A glutamate on one of the target's helices is the most distinctive residue of this site, offering a negative charge right beside a patch of nonpolar side chains. The target is large ribosomal subunit protein uL30m from Ostreococcus, possibly a single domain of it, and the binder is a 122-residue nanobody.

Target sequence: MSHLLVTLRRGTAGKPKTILQTLSALGLRKTRDARIVPNDAGARGKLNQVKHLVSVETLEDAERRVEALAKKRALRTPIVSEH

Starting nanobody: QVQLQESGGGLVQAGGSLRLSCAASGTIGNVIREGWYRQAPGKERELVAGIISSDYLNYADSVKGRFTISRDNAKNTVYLQMNSLKPEDTAVYYCAVLAIDFRRGRRLLRYWGQGTQVTVSS

Numbering runs sequentially along each chain, without an antibody scheme. Every structure and every effect on binding described here comes from a computer prediction, not a measurement.

That glutamate is the target's E63. At the start it forms salt bridges with the binder's R33 and R110, the latter also reaching E67. The binder's I32, I52, L98 and L108 cover nonpolar surface, N30 and Y56 hydrogen-bond to target backbone, I100 rests on A34, and R106 pairs with D33.

All substitutions are in the binder. Each design is compared with the parent sequence, the best so far, and replaces it only by coming out ahead.

## Design 1

What does I52→H/L108→Y, in CDR2 and CDR3, do to the starting nanobody?

Result: The modelled interface deteriorates sharply, with no reliable placement of the binder. In the parent, I52 lies against the target's H3, I36 and L59, and L108 against A62 and V66. Polar rings may fit these largely nonpolar spots poorly, though either substitution could be responsible.

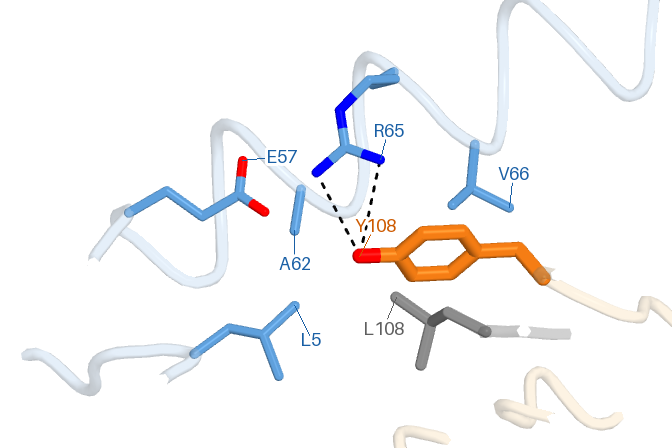
L108→Y near target L5, A62, R65 and V66, with the old side chain gray, the new one orange and target residues blue. Only one of the repeated predictions is pictured each time, with dashes for its possible hydrogen bonds; the text follows the consensus of the predictions, so the two can differ.

## Design 2

How does R106→K, which keeps a positive charge in CDR3, compare?

Result: The prediction is essentially unchanged, so arginine stays. Lysine still leans on the target's R32 but loses the salt bridge to D33, suggesting that this ion pair contributes little here.

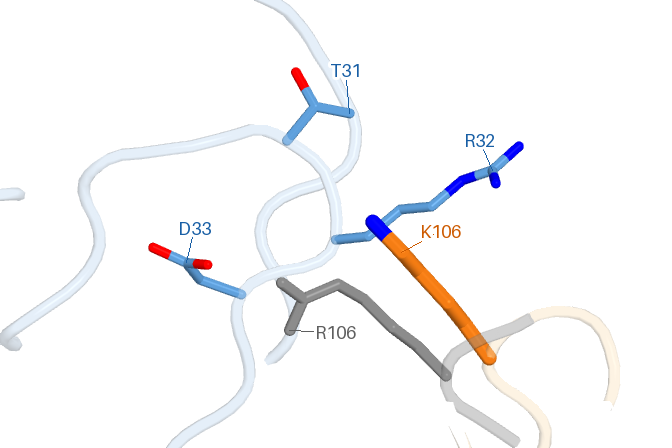
R106→K beside target T31, R32 and D33.

## Design 3

What follows from I32→L, a swap of isomers in CDR1?

Result: This design is predicted to bind more weakly, and its position on the target becomes uncertain. The binder's I32 touches the target's I36. Leucine is similarly greasy but branches farther from the backbone, so shape probably matters here.

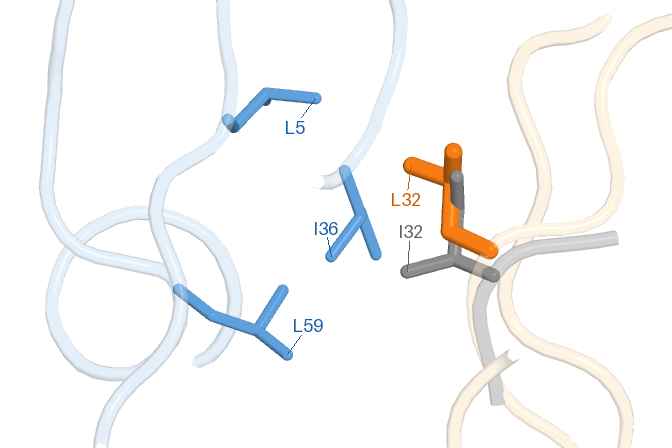
I32→L with target L5, I36 and L59.

## Design 4

How does CDR3 respond to I100→N/R110→K?

Result: The modelled interface improves, making this the parent sequence. Where I100 only rested on the target's A34, asparagine hydrogen-bonds to the backbone of R32 and A34 and touches D33 and A34. A small amide suits exposed backbone, which offers polar partners that isoleucine cannot use.

K110 keeps the salt bridges to E63 and E67 and now also lies against E67. Elsewhere, the binder's I32 gains target L5, R33 gains L59 and R106 gains K30, while L108 loses A62. The new hydrogen bonds are a plausible cause, but neither substitution is tested alone.

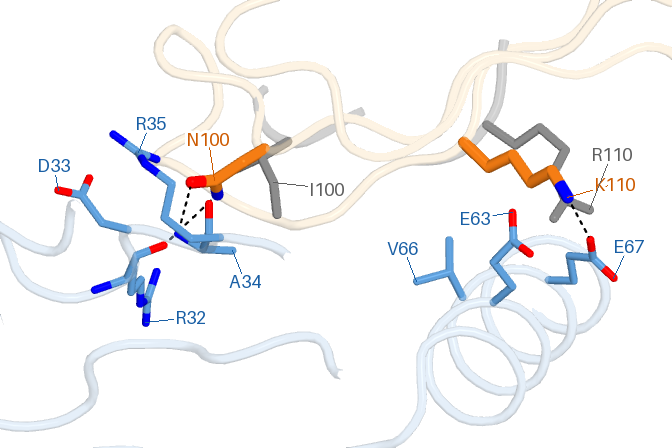
I100→N/R110→K with target R32, D33, A34, E63 and E67.

## Design 5

What happens with R106→G/K110→H, both in CDR3?

Result: The design falls far behind in the prediction, and no dependable complex emerges. The parent's R106 lies along the target loop at K30 and R32, hydrogen-bonds to T31's backbone and pairs with D33. Glycine has no side chain to do this, and mostly neutral histidine is a poor replacement for K110's charge near E63 and E67. Both losses may contribute.

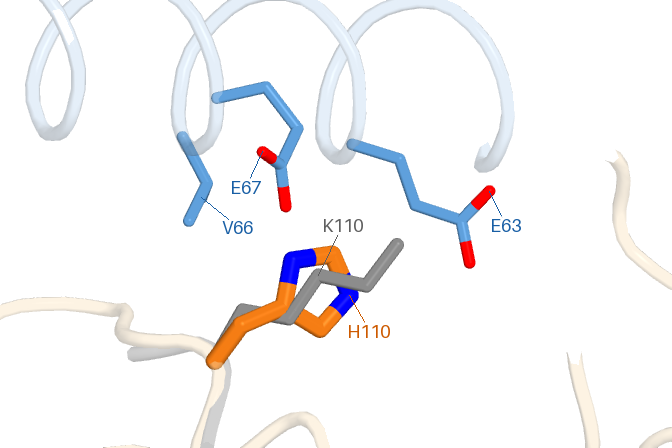
K110→H facing target E63, V66 and E67.

## Design 6

Where does I52→L/F102→Y, in CDR2 and CDR3, leave the design?

Result: It outperforms the parent in silico, and both substitutions are carried forward. L52 keeps the target's H3 and I36 but loses L59, while position 102 has no lasting target contact with either ring. The binder's G105 gains a backbone hydrogen bond to target R32. A subtle loop adjustment is possible, but the contacts do not clearly explain the gain.

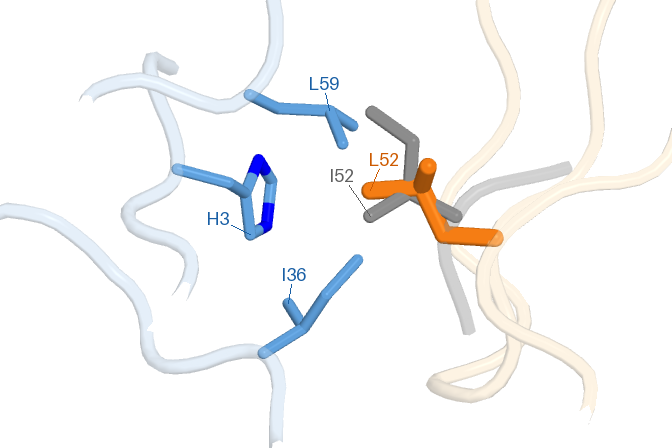
I52→L near target H3, I36 and L59.

## Design 7

What about a pair of CDR3 histidines, R106→H/K110→H?

Result: The modelled interaction gets weaker. H106 keeps the target's R32 but gives up K30 and the D33 salt bridge. H110 touches E63, V66 and E67, with hydrogen bonds replacing the salt bridges to the glutamates, and the binder's L108 regains A62. Since losing the D33 pair makes little difference in design 2, the missing charge at 110 is a reasonable suspect, though it is not isolated.

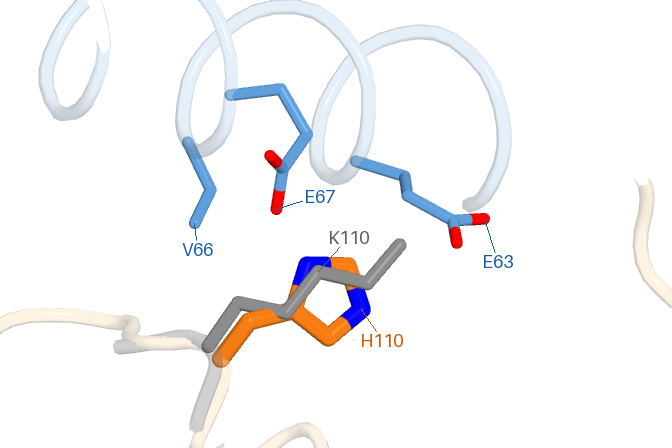
K110→H alongside target E63, V66 and E67.

## Design 8

How does Y56→H/R106→I, spanning CDR2 and CDR3, fare?

Result: Predicted binding is much weaker, with no trustworthy arrangement of the chains. The parent's Y56 covers the target's M1 and H3 and hydrogen-bonds to M1's backbone. Histidine offers a smaller ring there, while isoleucine puts a greasy branch beside the charged K30, R32 and D33. Either mismatch might account for the drop.

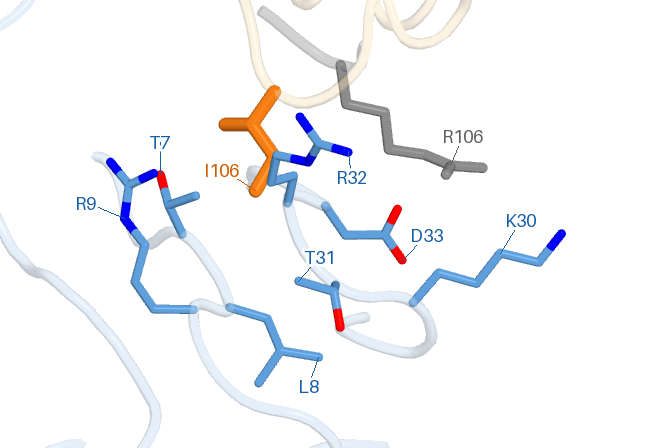
R106→I, laid onto the earlier design's pose, near target K30, T31, R32 and D33.

## Design 9

What is the effect of L98→F alone, near the base of CDR3?

Result: The design comes out ahead in the prediction and becomes the parent sequence. Leucine touches the target's E63 and V66, and phenylalanine extends that reach to L5, L59 and A62. The larger ring appears to fill a nonpolar space between strand and helix.

The binder's L52 also regains L59 and N100 picks up D33 again, while I32 loses I36 and G105 loses its hydrogen bond to R32. The net gain belongs to this one substitution.

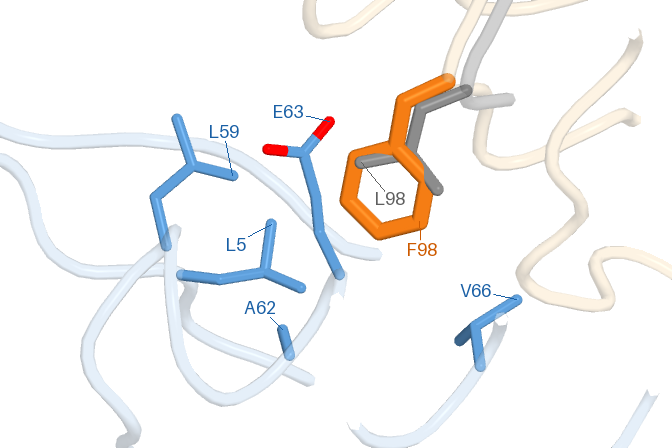
L98→F among target L5, L59, A62, E63 and V66.

## Design 10

What comes of S53→L/L109→I, in CDR2 and CDR3?

Result: The design underperforms in silico. L53 rests on the target's I36, which serine only grazes, and position 109 stays marginal to V66. Meanwhile the binder's Y56 loses both its packing and its hydrogen bond with M1, I32 trades L5 for I36, and R106 adds packing on D33. The added bulk may shift the binder, so a local contact comes at a cost elsewhere.

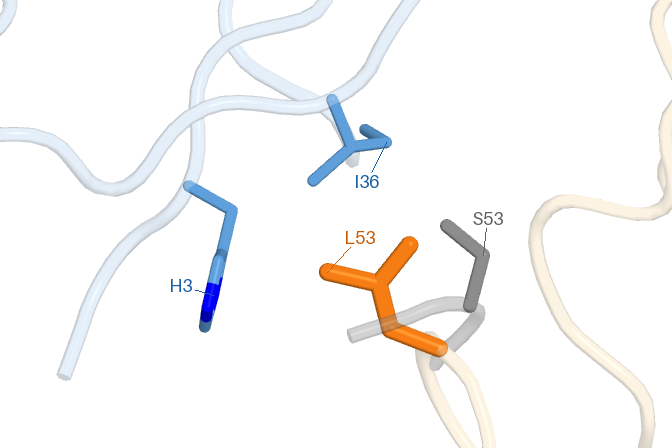
S53→L next to target H3 and I36.

## Design 11

How do the CDR3 substitutions F98→R/L108→Y turn out?

Result: The modelled interaction becomes far weaker, and the binder finds no convincing position. The parent's F98 and L108 both touch the target's L5 and V66. Arginine would bring charge into that greasy patch despite having E63 nearby, and tyrosine may crowd it. Their effects cannot be separated here.

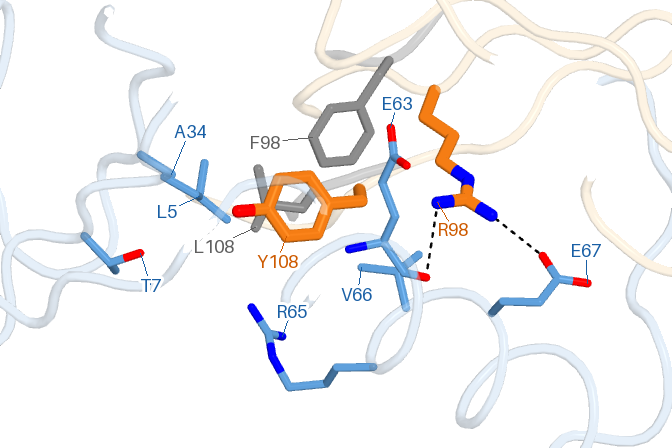
F98→R/L108→Y with target L5, A34, E63 and V66.

## Design 12

What does the model make of I32→F/N100→I, in CDR1 and CDR3?

Result: The design underperforms by a wide margin, leaving its docking unresolved. Isoleucine cannot make N100's side-chain hydrogen bonds to the backbone of target R32 and A34. Yet the starting nanobody docks with I100, so the ring replacing I32 beside target L5 may well add a problem of fit.

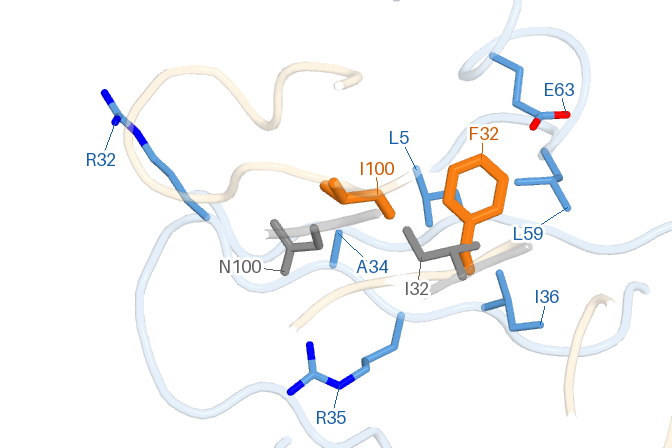
I32→F/N100→I, laid onto the earlier design's pose, near target L5, R32, A34 and I36.

## Design 13

How does Y56→F/L109→V, trimming CDR2 and CDR3, compare?

Result: The design is about level in the prediction, and the parent is kept. F56 loses the hydrogen bond to the target's M1 backbone but still covers M1 and H3, suggesting that the ring matters more than the hydroxyl. V109, like leucine, only brushes V66.

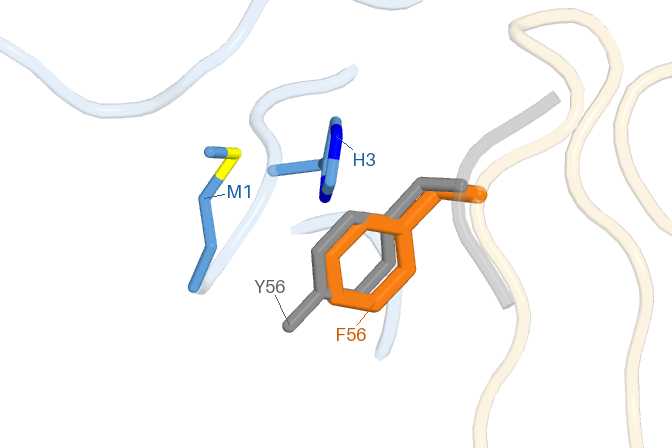
Y56→F against target M1 and H3.

## Design 14

What happens with F98→V on its own in CDR3?

Result: The modelled interface deteriorates severely, and no credible complex remains. Valine is nonpolar but probably too short to span the target's L5, L59, A62, E63 and V66 as the ring does. With leucine falling between them, predicted binding follows size among these nonpolar residues.

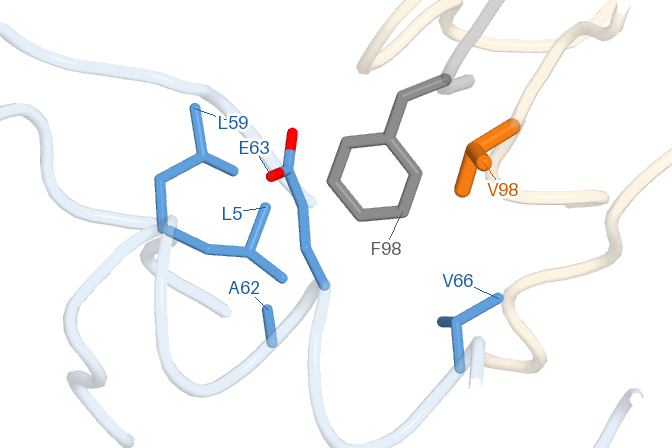
F98→V amid target L5, L59, A62, E63 and V66.

## Design 15

Where does S54→A/L108→N, in CDR2 and CDR3, lead?

Result: The design is predicted to bind far more weakly, with its placement in doubt. The binder's S54 only skims the target's H3 and I36, whereas L108 sits against L5 and V66. An amide facing those hydrocarbons seems the likelier cause, although alanine is not tested separately.

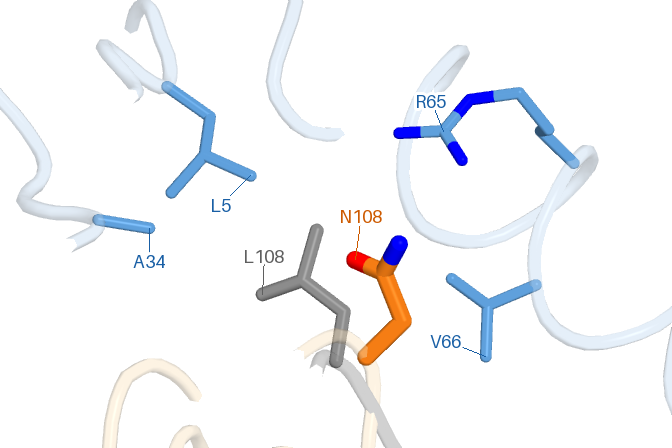
L108→N, laid onto the earlier design's pose, near target L5, A34, R65 and V66.

## Design 16

What is the outcome of R33→Y/F98→R, in CDR1 and CDR3?

Result: It comes out far behind in the prediction, without a reliable binding geometry. Tyrosine cannot form the binder's R33 salt bridge to target E63, and arginine at 98 again puts charge against nonpolar surface. Because F98→R also appears in design 11, this says little about R33 alone.

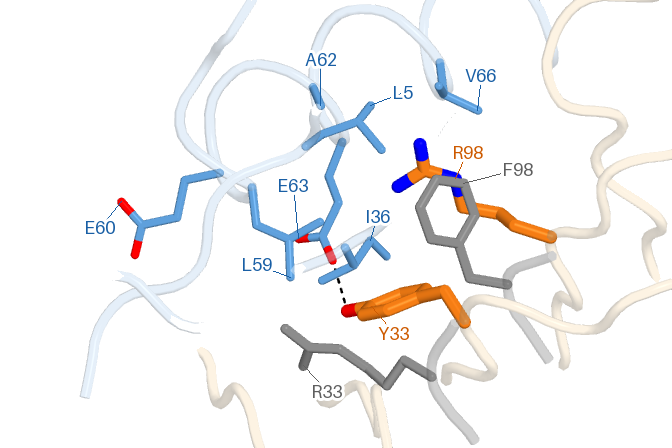
R33→Y/F98→R with target L5, L59, E60, E63 and V66.

## Design 17

How does N30→G/F98→H, in CDR1 and CDR3, perform?

Result: The modelled interaction gets much weaker, and the complex is uncertain. Glycine removes the amide of N30, which hydrogen-bonds to the target's A34 backbone. Histidine keeps a ring at 98, but a smaller, polar one that probably suits L5, L59 and V66 less well. Either change could contribute.

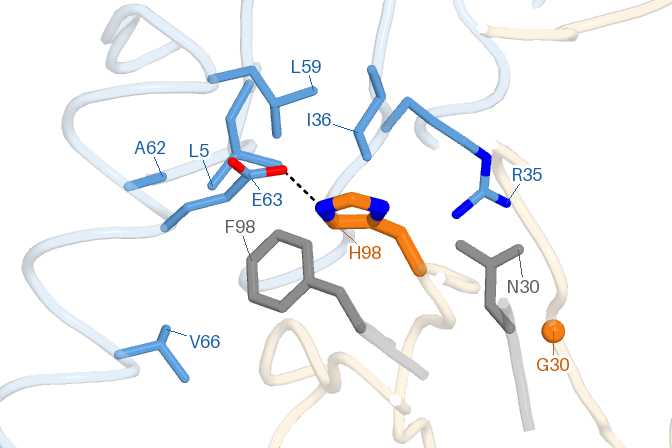
N30→G/F98→H near target L5, R35, I36, L59 and V66.

## What the target wants

The best sequence is design 9, which carries I52→L/L98→F/I100→N/F102→Y/R110→K. It comes out far ahead of the start in the prediction, with a confidently modelled interface.

Final nanobody: QVQLQESGGGLVQAGGSLRLSCAASGTIGNVIREGWYRQAPGKERELVAGILSSDYLNYADSVKGRFTISRDNAKNTVYLQMNSLKPEDTAVYYCAVFANDYRRGRRLLKYWGQGTQVTVSS

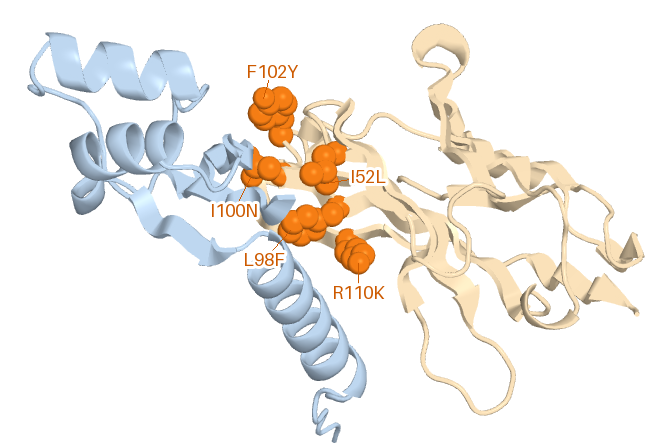
The final complex, with the target pale blue, the binder pale orange and side chains that differ from the start as orange spheres.

The predictions favor a well-filled nonpolar center. The clearest evidence is for phenylalanine at binder position 98, spanning the target's L5, L59, A62 and V66. Around it, they favor isoleucine at 32, leucine at 52 and 108, and tyrosine or phenylalanine at 56 over target M1 and H3.

At the rim, the favored design places the binder's N30 and N100 against target backbone around A34, with positive R33 and K110 facing E63, and K110 also reaching E67. Arginine or lysine serves at 106. Most of these preferences rest on paired substitutions or retained contacts, so they are less certain.

The predictions argue against shrinking position 98 or reshaping 32. More tentatively, they disfavor polar or charged side chains at 52, 98 and 108, extra bulk at 53, and removing the positive charges at 106 and 110 together.